The target was a lipocalin-like domain-containing protein from Bacillaceae.

Target sequence: MKKKLIAISVGYILILSACGNNNESSKNGYRFNGTWELIDKANTKCPPTIVFSGKDKMVWKGLTKEGDKKTAELQYTRIFEDEFQVKLTDLKINGKTTESSEEEKTTVKMIRDNNRLRLVNNGNSCTYSLK

Starting antibody Fv, numbered sequentially along each chain: VH: EVQLVESGGGVVQPGGSLRLSCVASGFTVSSNAINWVRQAPGKGLEWVAFVSLVDGNKYYAESVRGRFTISRDDSKNTVFLQMDSLRPEDTAIYYCAKENYRFSGFFIRLFIRHWGQGTLVTVSS VL: QSALTQPASVSGSPGQSITISCTGTSSDDKDYHDISWYRQHPGEAPKAIIFDDSSRPSGISNRFSGSKFGNTASLTISGLQAEDEADYYCAAHQYGTPSLFGGGTKVTVL

Predicted complex (target, then binder):
């Protein structure tokens, strides 16, 4: 994996250079912007709705196990190819903000193909359609 | 840095009252689940009270219901435990404890992450 | 008020693995409570080592692993070290309900 990633990294860096055409947005996450709805709505391991905005922001919307509305506001930064570090910046439960006192981070693969977006986190795969 | 500092413990006779304070720093008490957990000498941990993050309601262990009251003062960033009608079995170290969150896949879970050093309450005649 | 049963003590030699069980004994003990584990050294406050049955908070060694099957949660400490000698508590934890602690297990490193 690391040897494959190094080789892919060289080729992917060239692709990134070719795609850096207008502003910061084209280098990072603007290609994900929009509202995405989970295709397999029965998959309880996935947020039902994800919203991308700005250059580096996304929101995971869903319910807690108790049925309360939970909204995680996140900032993402590209690590390599389709892998992103995701940092939790705010958590709301039923509209009430839960202050973060510590940085909490995870790694998510995010792969867009036209109107389809696939997110992978720690073995969980979630597929979305653009709303 | 998150810190929790309990105070207000002491020696009191049965039937007496004490008010414990938990001063928070590094976070706001109004936006976080704060628990009181006690530990009698040589015994295990026993949850006592908390304010639910989900609905804002206050919850109490059956052993203290009607005698203890949890409250907070947002301007002082402090949580209180008013303890009335104290009994010898209330003798314990009282901890203030903050829940935190962490990714578990696409879930965000709460658990008790931060504990104060505790304050000792002794109820004896 | 403990509805979670732990062994009173468990011992092991340095380098070995030990497992601490945590079994629900209440009729209201349901599997949708998240299990967490806390370590407490003498004279110190507890410290979280496992949450959500098997997840580790930041800074916790991968020598600590958790699992749950049915009504029994388990904490495994591999590569046992002297600093692992402590009291260990399981807890059932969930939004809007009281945290329920087990009675604790004293771990002795021989």

No experiments stand behind the structures or binding outcomes described here; all are computed predictions.

## Design 1: heavy 102 and 106

Swapping R to L at heavy position 102 and F to S at heavy position 106 produced looser predicted binding than the starting design, which remained the running best. Neither antibody could be placed reliably on the target, so contacts could not explain the result.

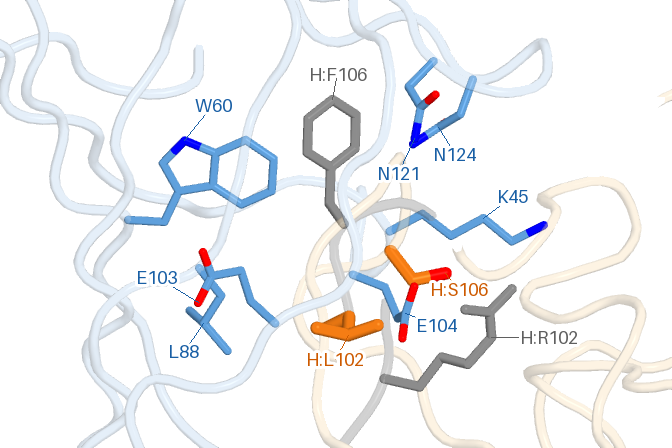
Heavy R to L at 102 and F to S at 106, with old side chains gray, new ones orange and target residues, including W60, E104 and N121, blue. Here and below, any dashes link polar atoms that lie close in one sampled model; the discussion ignores those that don't recur across predictions.

## Design 2: heavy 108

Incorporating I to R at heavy position 108 was predicted to reduce affinity. The discarded swap added a long, charged side chain to CDR-H3, but its position on the target remained uncertain.

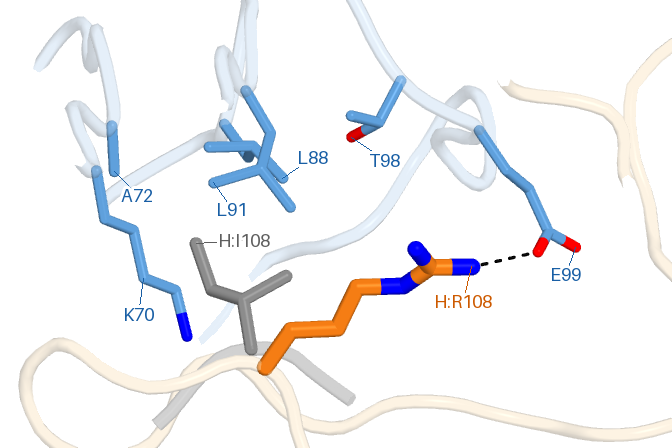
Heavy I to R at 108, with target K70, A72, L88 and L91.

## Design 3: heavy 31 and 106

Under S to K at heavy position 31 and F to K at heavy position 106, modelled binding was worse. These lysines, in CDR-H1 and CDR-H3, again yielded no dependable structure to interpret and were dropped.

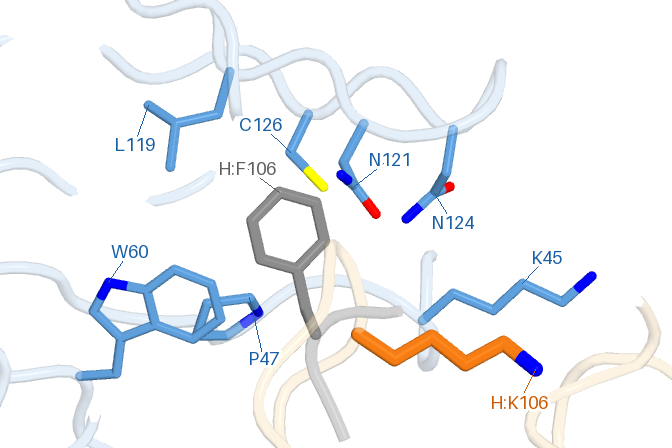
Heavy F to K at 106, with target K45, W60, L119 and C126.

## Design 4: heavy 106 and 107

Comparing F to L at heavy position 106 and F to N at heavy position 107 with the running best gave a large predicted advantage to the variant. A defined binding mode emerged: heavy L106 nestled against target V108, L119, V120, N121, N124, S125 and C126, while heavy N107 met target P47. Leucine plausibly fitted these partly hydrophobic strands better than phenylalanine, although the two swaps' contributions were not separated. Both were carried forward.

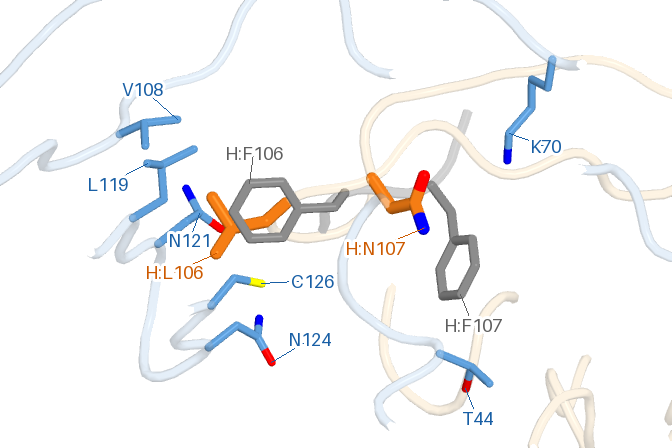
Heavy F to L at 106 and F to N at 107, with target T44, V108, L119 and C126.

## Design 5: heavy 103 and light 93

Swapping F to I at heavy position 103 and H to Q at light position 93 produced tighter predicted binding, and both were kept. Heavy I103 gave up phenylalanine's contacts with target W60, L74 and V86, retained L88 and E104 through T106, and added a backbone hydrogen bond to E104. Light Q93 hydrogen-bonded to target K65, which histidine had only rested against, and heavy E99 gained a salt bridge to that lysine. These polar gains may have outweighed the lost packing.

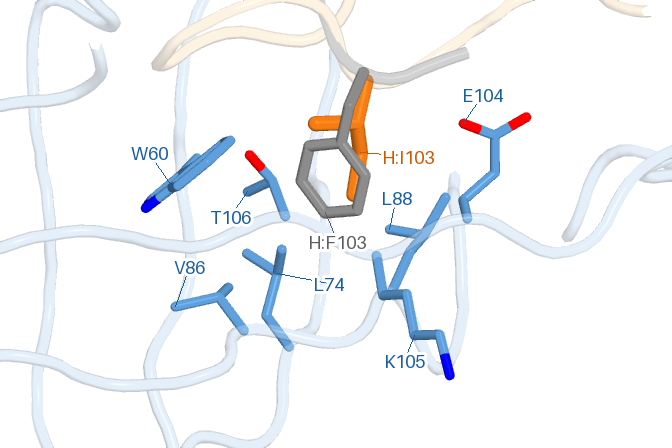
Heavy F to I at 103, with target W60, L88, E104 and T106.

## Design 6: heavy 31

Incorporating S to Y at heavy position 31 reduced predicted affinity, so serine stayed. Tyrosine leaned on target K96 but lost serine's backbone hydrogen bond to target T98. A salt bridge between heavy R113 and target E102 also disappeared, suggesting that the added bulk disturbed the wider interface.

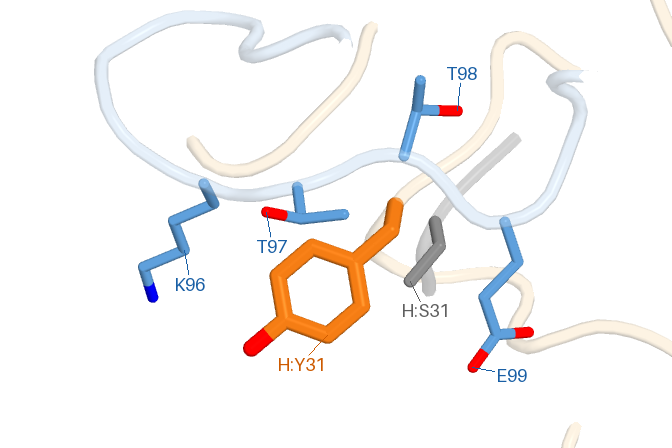
Heavy S to Y at 31, with target K96 through E99.

## Design 7: heavy 27 and 106

Under F to Y at heavy position 27 and L to R at heavy position 106, modelled binding was far worse. The antibody shifted, and heavy 27 lost its faint contact with target E99. Heavy R106 abandoned most of leucine's partners, lying instead against target T44, K45, C46 and N124. Arginine was probably too long and charged for leucine's site, though it was not tested alone. Neither swap was kept.

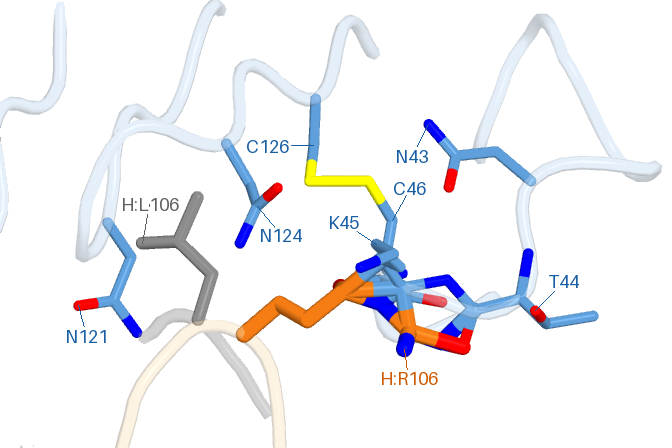
Heavy L to R at 106, with target T44, K45, C46 and N124.

## Design 8: heavy 108

Against the running best, I to T at heavy position 108 held the predicted advantage and was adopted. Isoleucine had contacted target W60, A72, L88 and L91. Threonine surrendered that packing but kept the backbone hydrogen bond to target K70 and added another bond to it. Elsewhere, heavy K98 gained a salt bridge with target E99. A small hydroxyl-bearing residue apparently suited the neighbouring lysine.

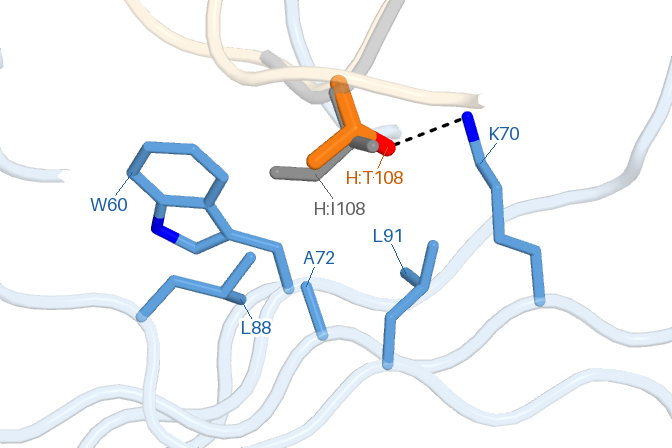
Heavy I to T at 108, with target W60, K70, L88 and L91.

## Design 9: heavy 53

Swapping L to Y at heavy position 53 produced tighter predicted binding and a new running best. Leucine in CDR-H2 had only grazed target D68 and I93, whereas tyrosine lay against target I93 and T98, probably because its ring reached farther. Nearby, heavy V54 moved from target D68 to K96, and heavy D55 gained a hydrogen bond to target N94.

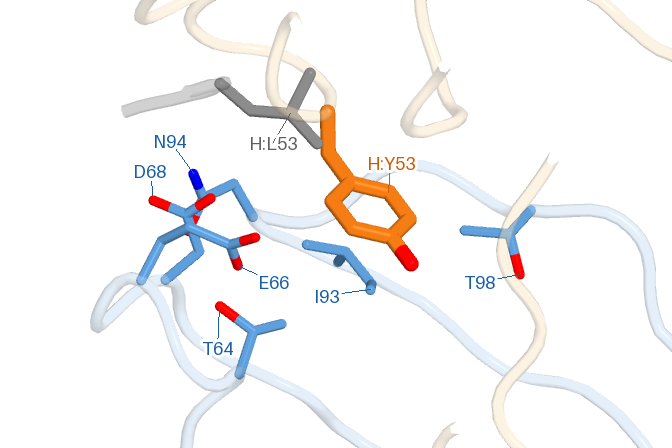
Heavy L to Y at 53, with target D68, I93 and T98.

## Design 10: heavy 101 and 102

Incorporating Y to Q at heavy position 101 and R to Y at heavy position 102 sharply reduced predicted affinity. Heavy Y101 had contacted target T64, K70 and I93 and hydrogen-bonded to the K65 backbone. In the shifted complex, glutamine instead bonded to target T98, E99 and E102. Heavy Y102 touched target E103, forfeiting arginine's salt bridge to E104, and heavy K98 and E99 also lost their salt bridges. The new bonds apparently could not compensate, and both swaps were dropped.

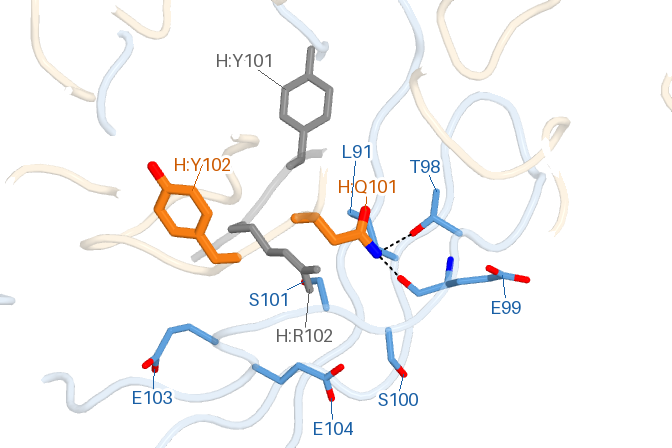
Heavy Y to Q at 101 and R to Y at 102, with target T98, E99, E103 and E104.

## Design 11: heavy 55 and 101

Under D to T at heavy position 55 and Y to Q at heavy position 101, computed binding was worse. Threonine removed a negative charge near target D68 but sacrificed the hydrogen bond to target N94. Glutamine contacted only target L91. Losing tyrosine's broad contacts may have outweighed any relief of repulsion, and neither swap was retained.

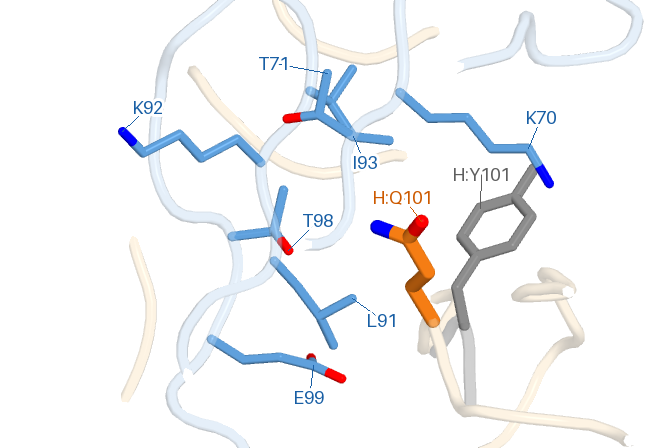
Heavy Y to Q at 101, with target K70, L91 and I93.

## Design 12: heavy 100

The swap of N to D at heavy position 100 roughly tied with the running best in predicted binding, so asparagine stayed. Aspartate lost the hydrogen bond to target E99, and heavy K98 lost its salt bridge there. A new backbone hydrogen bond from heavy T28 to the same glutamate may have offset these losses.

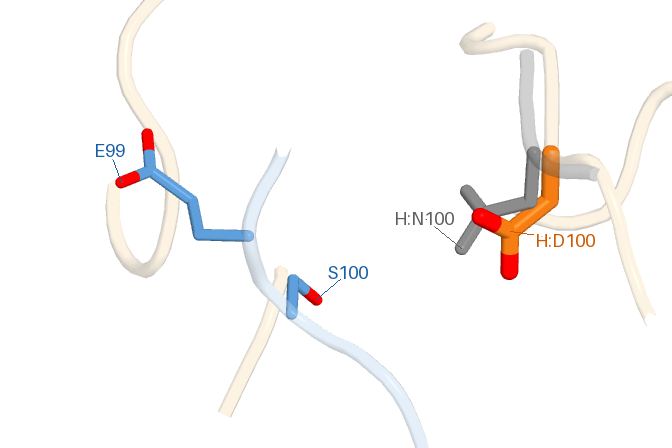
Heavy N to D at 100, with target E99 and S100.

## Design 13: heavy 102 and 106

Swapping R to N at heavy position 102 and L to N at heavy position 106 produced much looser predicted binding. Heavy N102 held target E104 by a hydrogen bond in place of a salt bridge. Heavy N106 bonded to the target backbone at L119, N121 and N124 but packed less widely than leucine. Either change could have been costly, and both were discarded.

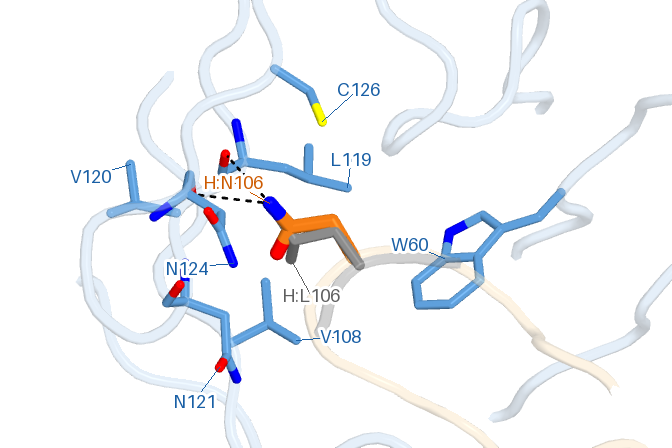
Heavy L to N at 106, with target V108, L119, N121 and N124.

## Design 14: heavy 106

Incorporating L to Y at heavy position 106 greatly reduced predicted affinity. Tyrosine reached target C46 and hydrogen-bonded to the S125 backbone, but lost target V108 and L119. This isolated swap suggested that aliphatic fit mattered more here than an added hydrogen bond, and leucine stayed.

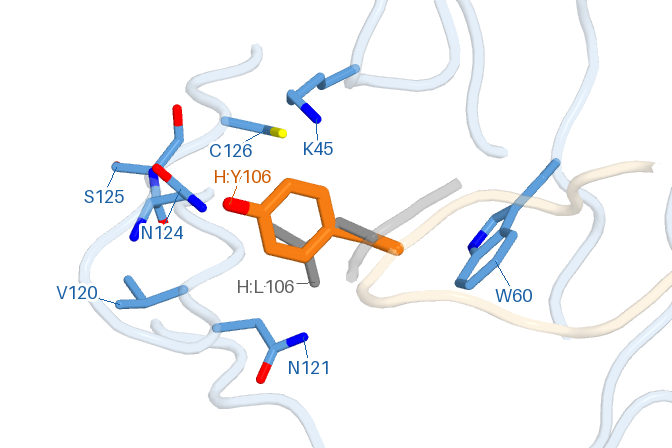
Heavy L to Y at 106, with target V120, N121, S125 and C126.

## Design 15: heavy 105 and 107

Under G to D at heavy position 105 and N to Q at heavy position 107, modelled binding was far worse. Glycine had only brushed the target, whereas aspartate hydrogen-bonded to target N121, N122 and N124. Glutamine moved asparagine's bond along the target backbone from T44 to C46. Heavy F50 and D55 lost contacts with target E66 and N94, respectively, perhaps because a bulkier CDR-H3 unseated CDR-H2. Neither swap was kept.

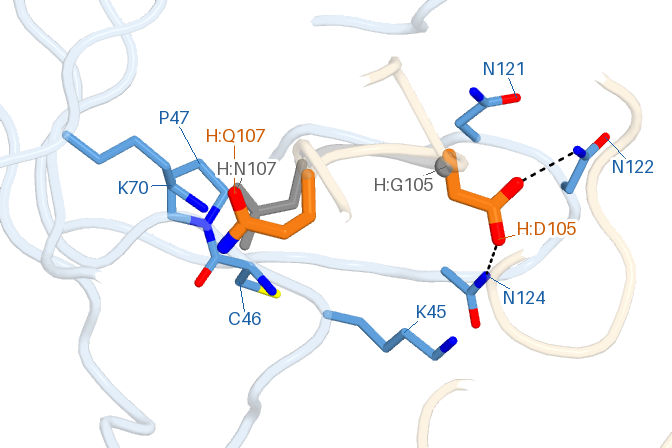
Heavy G to D at 105 and N to Q at 107, with target C46, N121, N122 and N124.

## Design 16: heavy 52 and 107

Setting S to N at heavy position 52 and N to W at heavy position 107 against the running best left the predicted advantage with the running best, which stood. Heavy N52 turned a marginal contact with target D68 into a hydrogen bond. Tryptophan spread onto target P48, W60 and K70, among others, but lost asparagine's bond to the T44 backbone. The salt bridge between heavy E99 and target K65 also broke, a possible cost of accommodating the larger ring.

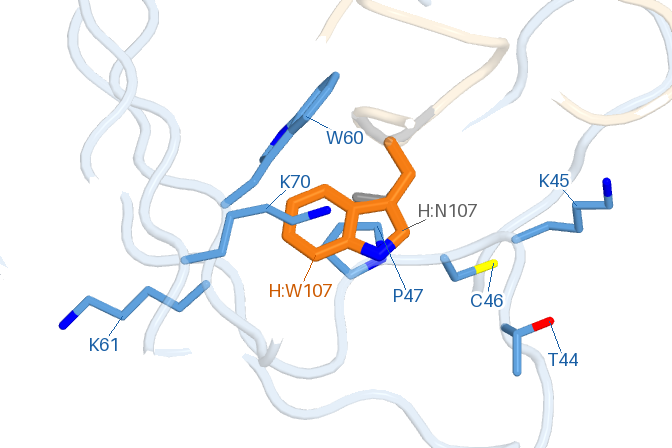
Heavy N to W at 107, with target T44, P47, W60 and K70.

## What the predictions favored

Design 9 was the best overall, with far better predicted binding than the start. It carried heavy Y53, I103, L106, N107 and T108, and light Q93.

Final sequence: VH: EVQLVESGGGVVQPGGSLRLSCVASGFTVSSNAINWVRQAPGKGLEWVAFVSYVDGNKYYAESVRGRFTISRDDSKNTVFLQMDSLRPEDTAIYYCAKENYRISGLNTRLFIRHWGQGTLVTVSS VL: QSALTQPASVSGSPGQSITISCTGTSSDDKDYHDISWYRQHPGEAPKAIIFDDSSRPSGISNRFSGSKFGNTASLTISGLQAEDEADYYCAAQQYGTPSLFGGGTKVTVL

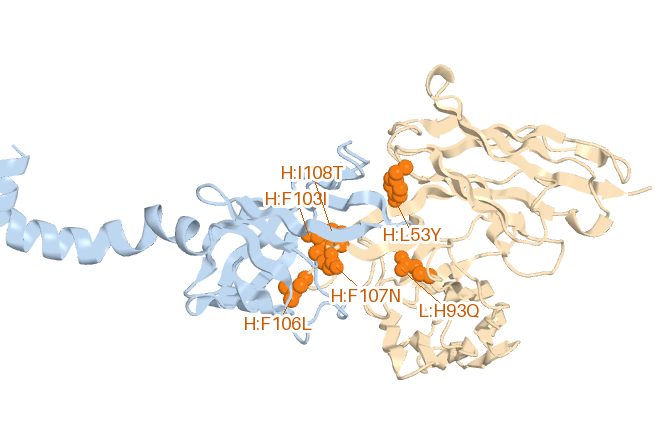
The final complex, with the target pale blue, the binder pale orange and side chains changed from the start as orange spheres.

CDR-H3 carried most of the modelled interface. The predictions favored leucine at heavy 106 against target V108 and L119, a small hydrogen-bonding residue at heavy 108 beside target K70, and, in CDR-H2, an aromatic at heavy 53 reaching target I93 and T98. Paired swaps gave less direct support for tyrosine at heavy 101, arginine at heavy 102 opposite target E104, isoleucine at heavy 103, glycine at heavy 105, and amides at heavy 107 (asparagine) and light 93 (glutamine). Salt bridges to target K45, K65 and E99 accompanied this core.

The predictions disfavored charged, polar or aromatic residues at heavy 106, tyrosine at heavy 31 and, less certainly, larger side chains at heavy 105 and 107. Extra hydrogen bonds or broader contact did not help when they came at the expense of the leucine's packing or the salt bridges to target K65 and E104.